# Side-chain replacements in an antibody Fv against Cupin

The target is Cupin: MKVNVDDISGTLVKDNETYVVFDNTTLNKLILSKTILYPEKSTTGHKHPGQEEIYHFVHGHGTIEVDALTQEVSPGSIVLINDGAFHRVHNVSSYENLVFVCIFDGKRDH

The starting Fv, numbered sequentially along each chain: VH: DVQLQESGPSLVKPSQTLSLTCSVTGDSITSRRWSWIRKFPGNRLEYMGFVNDNGKTDYNPSLKSRISITRDTSKNQYYLDLNSVTTEDTATYYCANFFGRYWGQGTLVTVSA VL: DIVLTQSPATLSVTPGNSVSLSCRASQSTGMLFHWYQQKSHESPRLLIKYGSVRASGIPSRFSGSGSGTDFTLSINSVETEDFGMYFCQQHLISPLTFGGGTKLEIK

Here is the predicted structure of the unmutated complex.
Amino acid sequence: MKVNVDDISGTLVKDNETYVVFDNTTLNKLILSKTILYPEKSTTGHKHPGQEEIYHFVHGHGTIEVDALTQEVSPGSIVLINDGAFHRVHNVSSYENLVFVCIFDGKRDH
Amino acid sequence: DVQLQESGPSLVKPSQTLSLTCSVTGDSITSRRWSWIRKFPGNRLEYMGFVNDNGKTDYNPSLKSRISITRDTSKNQYYLDLNSVTTEDTATYYCANFFGRYWGQGTLVTVSA
Amino acid sequence: DIVLTQSPATLSVTPGNSVSLSCRASQSTGMLFHWYQQKSHESPRLLIKYGSVRASGIPSRFSGSGSGTDFTLSINSVETEDFGMYFCQQHLISPLTFGGGTKLEIK
Repeated sequence: MKVNVDDISGTLVKDNETYVVFDNTTLNKLILSKTILYPEKSTTGHKHPGQEEIYHFVHGHGTIEVDALTQEVSPGSIVLINDGAFHRVHNVSSYENLVFVCIFDGKRDH
Repeated sequence: DVQLQESGPSLVKPSQTLSLTCSVTGDSITSRRWSWIRKFPGNRLEYMGFVNDNGKTDYNPSLKSRISITRDTSKNQYYLDLNSVTTEDTATYYCANFFGRYWGQGTLVTVSA
Repeated sequence: DIVLTQSPATLSVTPGNSVSLSCRASQSTGMLFHWYQQKSHESPRLLIKYGSVRASGIPSRFSGSGSGTDFTLSINSVETEDFGMYFCQQHLISPLTFGGGTKLEIK
């Protein structure tokens, strides 16, 4: 099955003032997720014990915190999140959305 | 339960500043992004800009030299100021939340000598 | 700017029949694409968000499909209250833009 970053064929799981999130749960062990993080917004920082995540940024500009490290992200940035690492994404733009795709193992708990 | 209502003059002379108020009830002005949108004669909609929940703004580039969107959190209101208007600014003006779930009823502003 | 082109400009239909309205974007909208209804003397009403998700309180006869640049709003069994203007909007790239509208009118 092929999908595109424009439409990952997912179910809407979050829709609020901070972001919109779609999850594609076709696979058994991995979830493909897409997040559109609105201007000047940040994700809730969290840890996922027992899970690894990959973030792939496709539109916009921002920063990601991974534990004590903060790095800039832009289209084409890929960030690997080790099991149990804290992570939080910030959209630093006052007008553009920050769009990224995630792949993680396990279930969404948040 | 969120409600928006536009208020201001219905007639403005060319070269003056058009000033409108949006009164918001049912939610705090600091909890959402709020926008101004206008509809011209002939049914064309134009997005004018917004104010973010932290007070920062973004404006349509076509209006950037003339537009100002501000808010007063104590009155739970936000405002549109459009400078140096011409007859081409005649339109129905709407306030709305950024995502377009809640809209005011709209107010027709005519720019005429 | 992302240009949205709606077709047809006017669509005449007898109540009870079904219709489809088209909107084409000049570049990908990333599924930040919405449909609005505006009846005479009323404010716009959000119908469909993200291409296919009905807004709260919208009847199931309204549905949206498509992705990327080509989107369709479908109304099954049009009712008399459905006549009016329909607009598409993209919400991905500033400035936000609307389509030119489709007028749905009684045949």

All structures and effects described here come from computation, and none was measured in an experiment.

1. What does VH K56R do in CDR-H2? Prediction: binding stays about the same. Lysine lies against target E40 and forms a salt bridge with it, and arginine does both too, so either positive side chain seems to serve. VH N52 gains a hydrogen bond to E40, with no clear benefit. The starting design remains the template, the best design so far, on which each candidate is built.

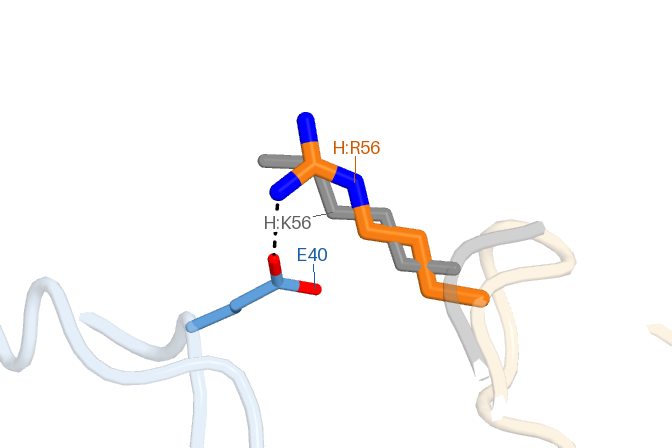
VH K56R beside target E40, with the old side chain in gray, the new one in orange and target residues in blue. Each close-up shows one of several predicted models, with close polar atoms joined by dashes; the discussion ignores those that don't recur across predictions.

2. How does VH D58P, also in CDR-H2, compare? Prediction: binding is essentially unchanged. Proline rests against target Y95 as aspartate does, suggesting that this contact needs no charge. Hydrogen bonds appear from VH R33 to the backbone of target E17 and from VL S94 to that of target Y95, but the template stays as it is.

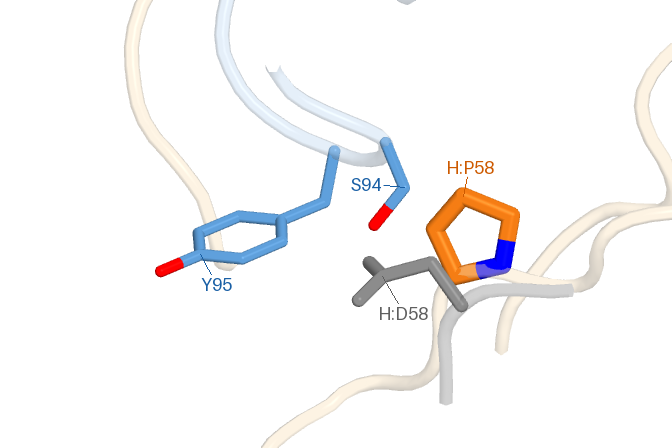
VH D58P with target S94 and Y95.

3. What follows from VH N52G in the same loop? Prediction: binding is much as before. Asparagine only grazes target P39 and E40, and glycine makes no lasting contact, so little is given up locally. Elsewhere, VL Y50 reaches target L12 but loses its hydrogen bond to Y38, while VH D58 and VL I93 lose touch with target Y95 and H59, respectively. The replacement is not kept.

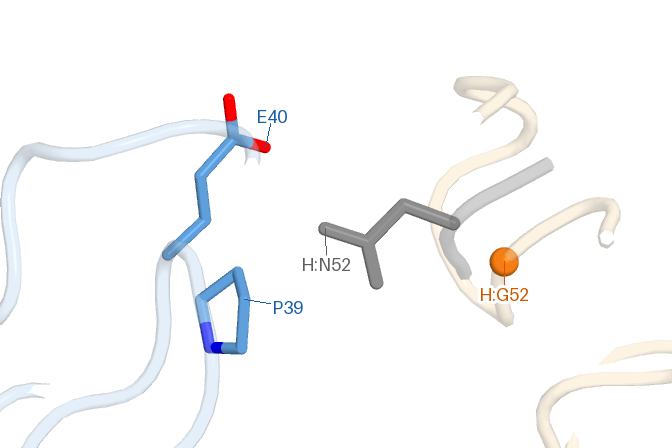
VH N52G near target P39 and E40.

4. What is the effect of VL S28D in CDR-L1? Prediction: binding is weaker. The template's serine hydrogen-bonds to target D6. Aspartate would put a negative charge beside that acidic residue, so repulsion is a plausible cause, although the candidate's structure is too uncertain to confirm it. Serine stays.

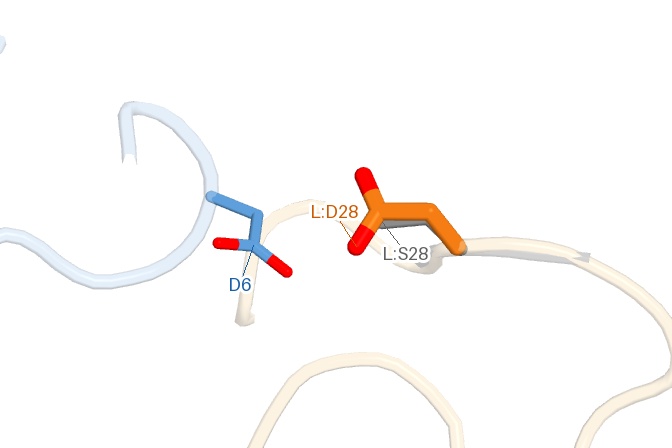
VL S28D and target D6.

5. How does VH F99K fare in CDR-H3? Prediction: binding is stronger. Phenylalanine lies against target E17 and Y38. Lysine instead forms a salt bridge with D15, rests along N16, and hydrogen-bonds to the N16 backbone and to Y38. This acidic, polar patch probably suits a flexible, positively charged side chain better than a nonpolar ring. VL Y50 also gains contact with target L12, and the candidate becomes the template.

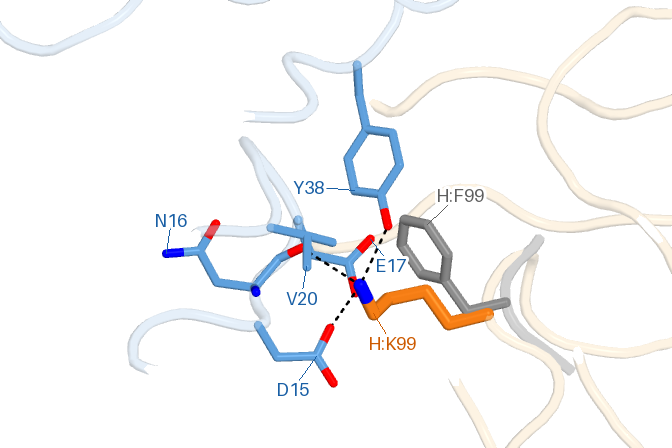
VH F99K among target D15, N16, E17, V20 and Y38.

6. What happens with VL S94H in CDR-L3? Prediction: there is no clear change in binding. Serine only brushes target Y95, whereas the larger histidine settles against it. The added contact apparently counts for little, and it is not carried forward.

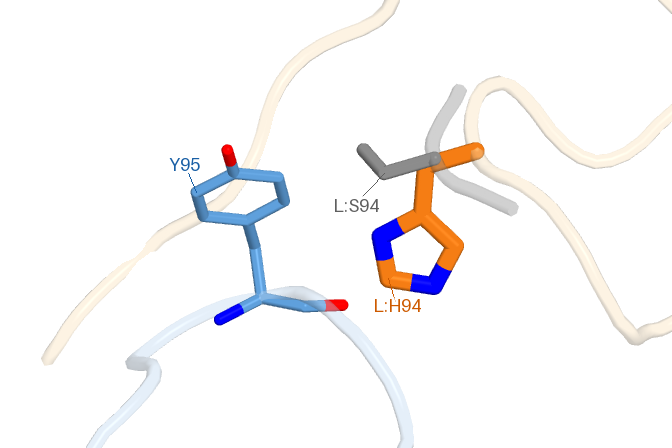
VL S94H next to target Y95.

7. And VL S94I, at the same position? Prediction: binding again matches the template's. Isoleucine, like serine, sits at the very edge of target Y95. With small polar, aromatic and branched nonpolar side chains all faring alike, this position looks tolerant. Serine is retained.

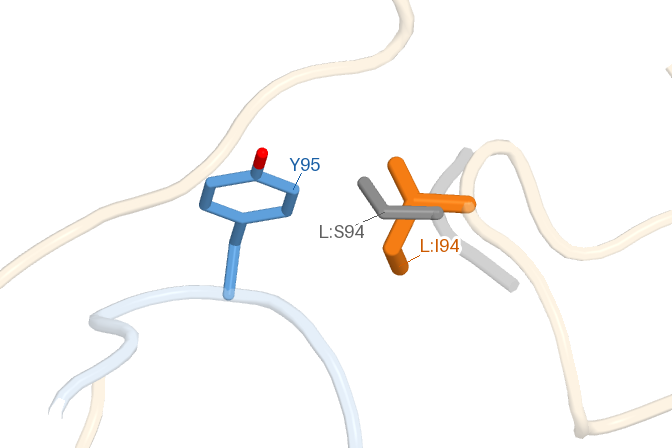
VL S94I next to target Y95.

8. What does VH S31Q bring to CDR-H1? Prediction: binding holds roughly level. Both serine and the longer glutamine make only glancing contact with target E17. The extra reach finds no new partner, and the template is unchanged.

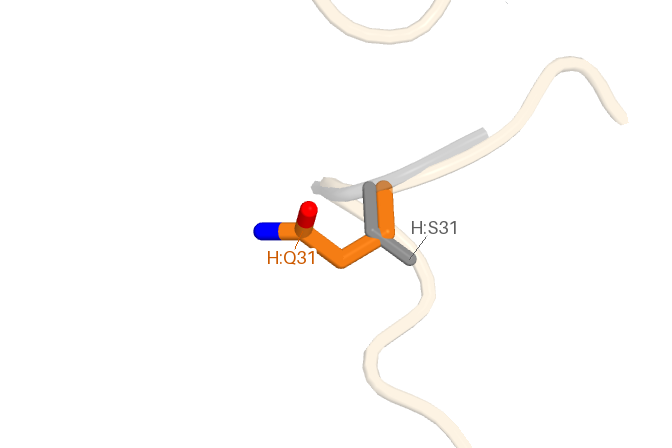
VH S31Q, with no target residue close enough to be drawn.

9. What comes of VL G30L in CDR-L1? Prediction: the candidate binds more strongly. Glycine offers only a backbone hydrogen bond to target K34. Leucine keeps that bond and adds a side chain that nestles against target D6, H59 and V99. It likely fills space that glycine leaves empty, burying nonpolar surface without disturbing the backbone interaction. This is the new template.

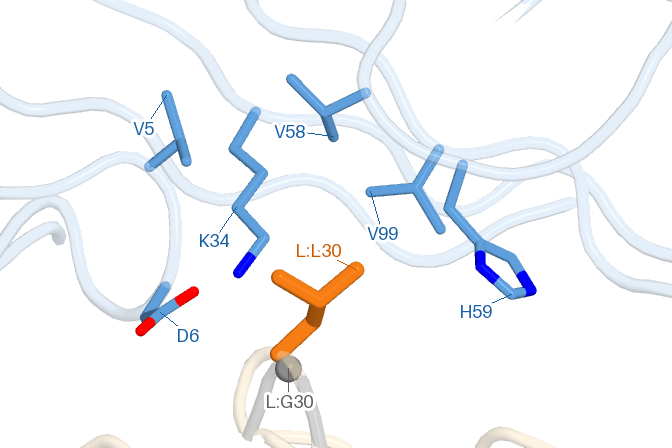
VL G30L among target V5, D6, K34, V58, H59 and V99.

10. How does VL Y50R in CDR-L2 turn out? Prediction: binding is far weaker. Tyrosine lies across target L12, D15, V20 and F22 and hydrogen-bonds to D15. Arginine could in principle pair with D15, but it is probably a poor substitute for a ring on this largely hydrophobic surface. That remains an inference, because no reliable binding arrangement emerges for the candidate. Tyrosine stays.

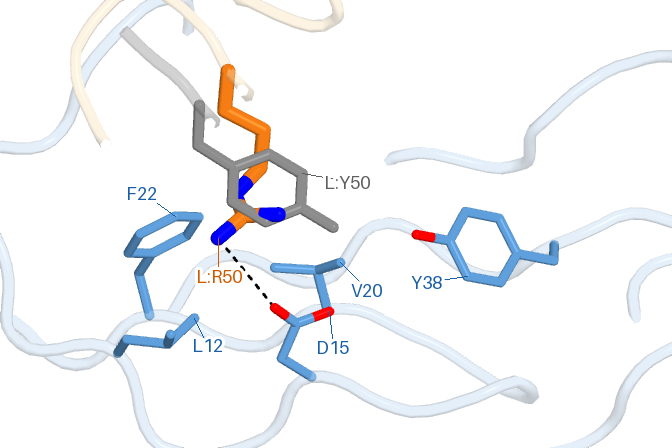
VL Y50R with target L12, D15, V20, F22 and Y38.

11. What about VL L92F in CDR-L3? Prediction: binding weakens. Both side chains touch target H59, and both residues make a backbone hydrogen bond to N97, so the differences lie with the neighbors. VL H91 loses its own backbone bond to target N97, VL L30 trades target H59 for V5, and VL M31 leaves target D7, which gains a backbone bond from VL G68. The bulkier ring may be nudging the surrounding loops out of place. The template keeps leucine.

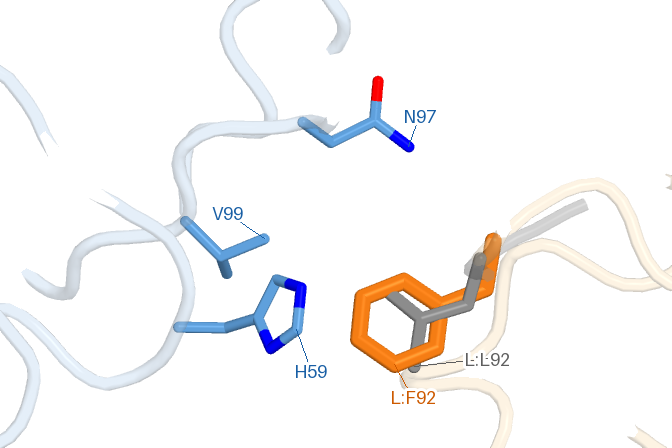
VL L92F with target H59, N97 and V99.

12. What does VH N54G do in CDR-H2? Prediction: binding is about equal to the template's. Asparagine's hydrogen bond to target E40 disappears, and glycine has no steady contact of its own. However, VH N52 picks up a hydrogen bond to E40, which may compensate. The replacement is set aside.

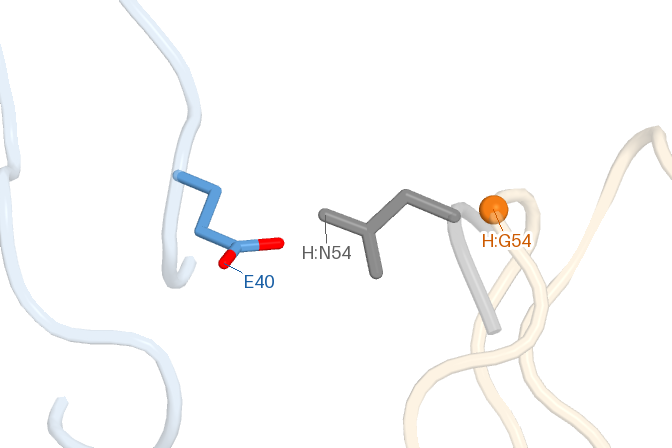
VH N54G and target E40.

13. Where does VL M31N in CDR-L1 lead? Prediction: binding strengthens. Methionine rests against target D7, while asparagine lies against D6. A compact polar side chain may suit this acidic loop better than a long nonpolar one. VL L30 also gains contact with target V5, and VL V53 with target F22, so part of the benefit may be indirect. The candidate takes over as the template.

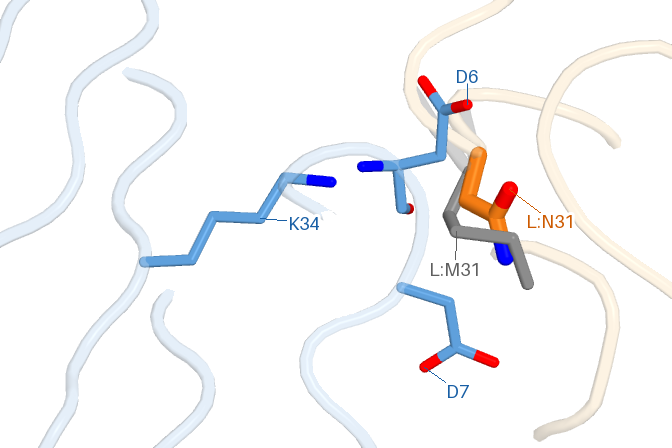
VL M31N with target D6, D7 and K34.

14. How does VH D58L in CDR-H2 perform? Prediction: binding changes little. Leucine leans on target Y95 just as aspartate and proline do, so the position seems indifferent to polarity. The salt bridge to target E17 passes from VH R32 to VH R33, and VH K99 adds contact with target D15 and a hydrogen bond to Y38, with no net gain. Aspartate remains.

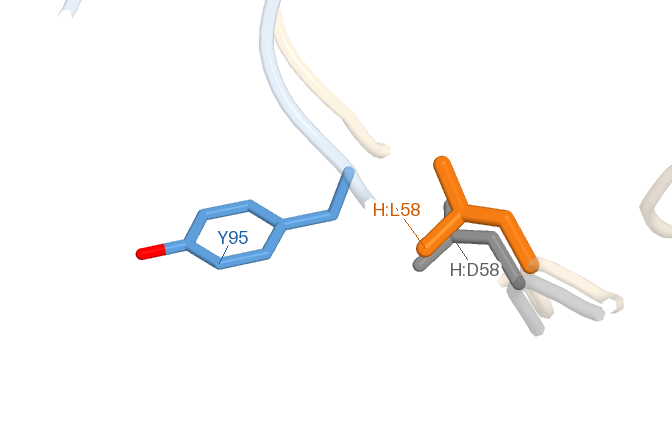
VH D58L beside target Y95.

15. What is the result of VL L30R in CDR-L1? Prediction: binding is weaker than the template's. Arginine keeps the backbone hydrogen bond to target K34, forms a salt bridge with D6 and hydrogen-bonds to the V58 backbone. It gives up leucine's close fit against V5, D6, H59 and V99, however. Together with the glycine comparison, this suggests that nonpolar filling is worth more here than extra polar bonds. Leucine is kept.

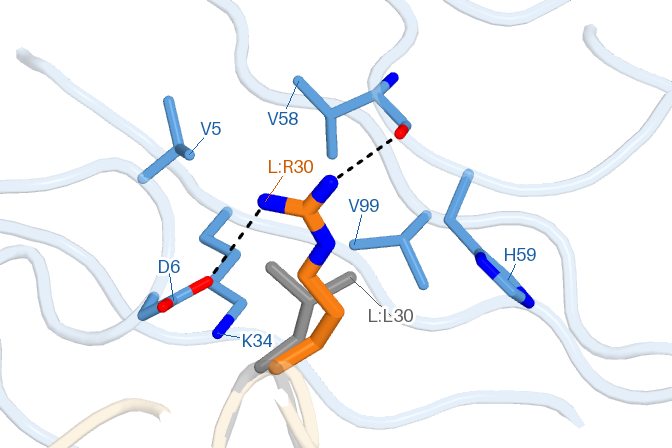
VL L30R among target V5, D6, K34, V58, H59 and V99.

16. What changes with VH D53Q in CDR-H2? Prediction: binding is comparable. Aspartate forms a salt bridge with target K41, whereas neutral glutamine only skims K41 and E17. The bridge seems to contribute little, perhaps because water competes for both charges. The template stands.

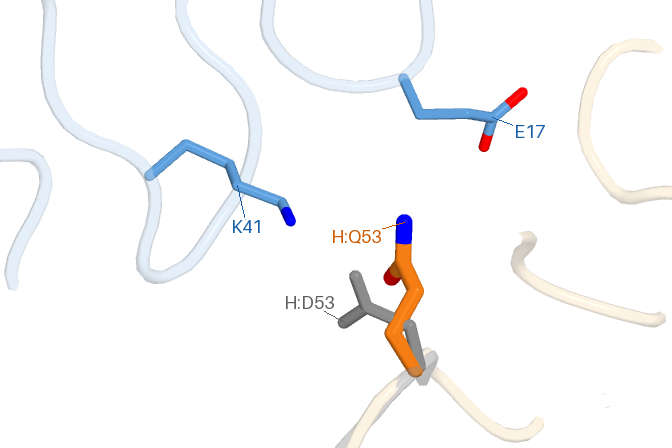
VH D53Q with target E17 and K41.

The best design overall carries VH F99K + VL G30L + VL M31N. Its predicted binding is far stronger than that of the starting design, and its interface is modelled with confidence.

Its sequence is: VH: DVQLQESGPSLVKPSQTLSLTCSVTGDSITSRRWSWIRKFPGNRLEYMGFVNDNGKTDYNPSLKSRISITRDTSKNQYYLDLNSVTTEDTATYYCANFKGRYWGQGTLVTVSA VL: DIVLTQSPATLSVTPGNSVSLSCRASQSTLNLFHWYQQKSHESPRLLIKYGSVRASGIPSRFSGSGSGTDFTLSINSVETEDFGMYFCQQHLISPLTFGGGTKLEIK

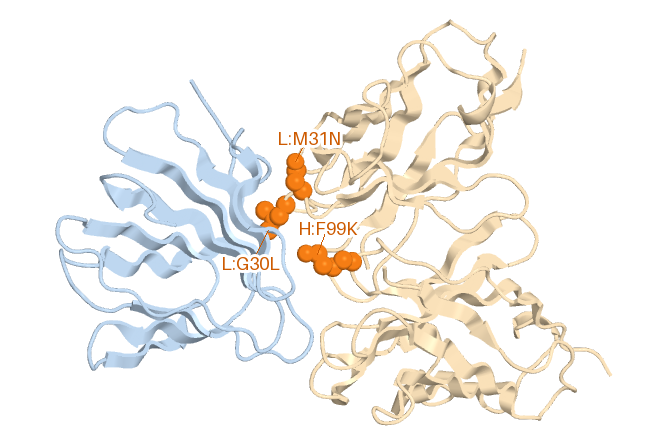
The whole final complex, with the target in pale blue, the binder in pale orange and the side chains that differ from the start as orange spheres.

For this target, the predictions favor a light chain that covers two largely nonpolar patches. One, formed by target L12, V20 and F22, suits tyrosine at VL 50, whose hydroxyl can also bond to target D15. The other, around target V5, H59 and V99, suits leucine at VL 30. Nearby, leucine at VL 92 preserves the backbone hydrogen bonds from CDR-L3 to target N97.

The acidic residues have different preferences. Target D15 favors a lysine at VH 99, alongside its existing salt bridge with VL K49. The loop holding target D6 and D7 favors small, neutral, polar partners: serine at VL 28 and asparagine at VL 31. By contrast, the tested replacements in CDR-H2, at VH 31 and at VL 94 leave predicted binding about the same.

The predictions argue against a negative charge at VL 28, a bulky ring at VL 92, and arginine in place of the nonpolar contacts at VL 30 or VL 50, even with an acidic target residue close by.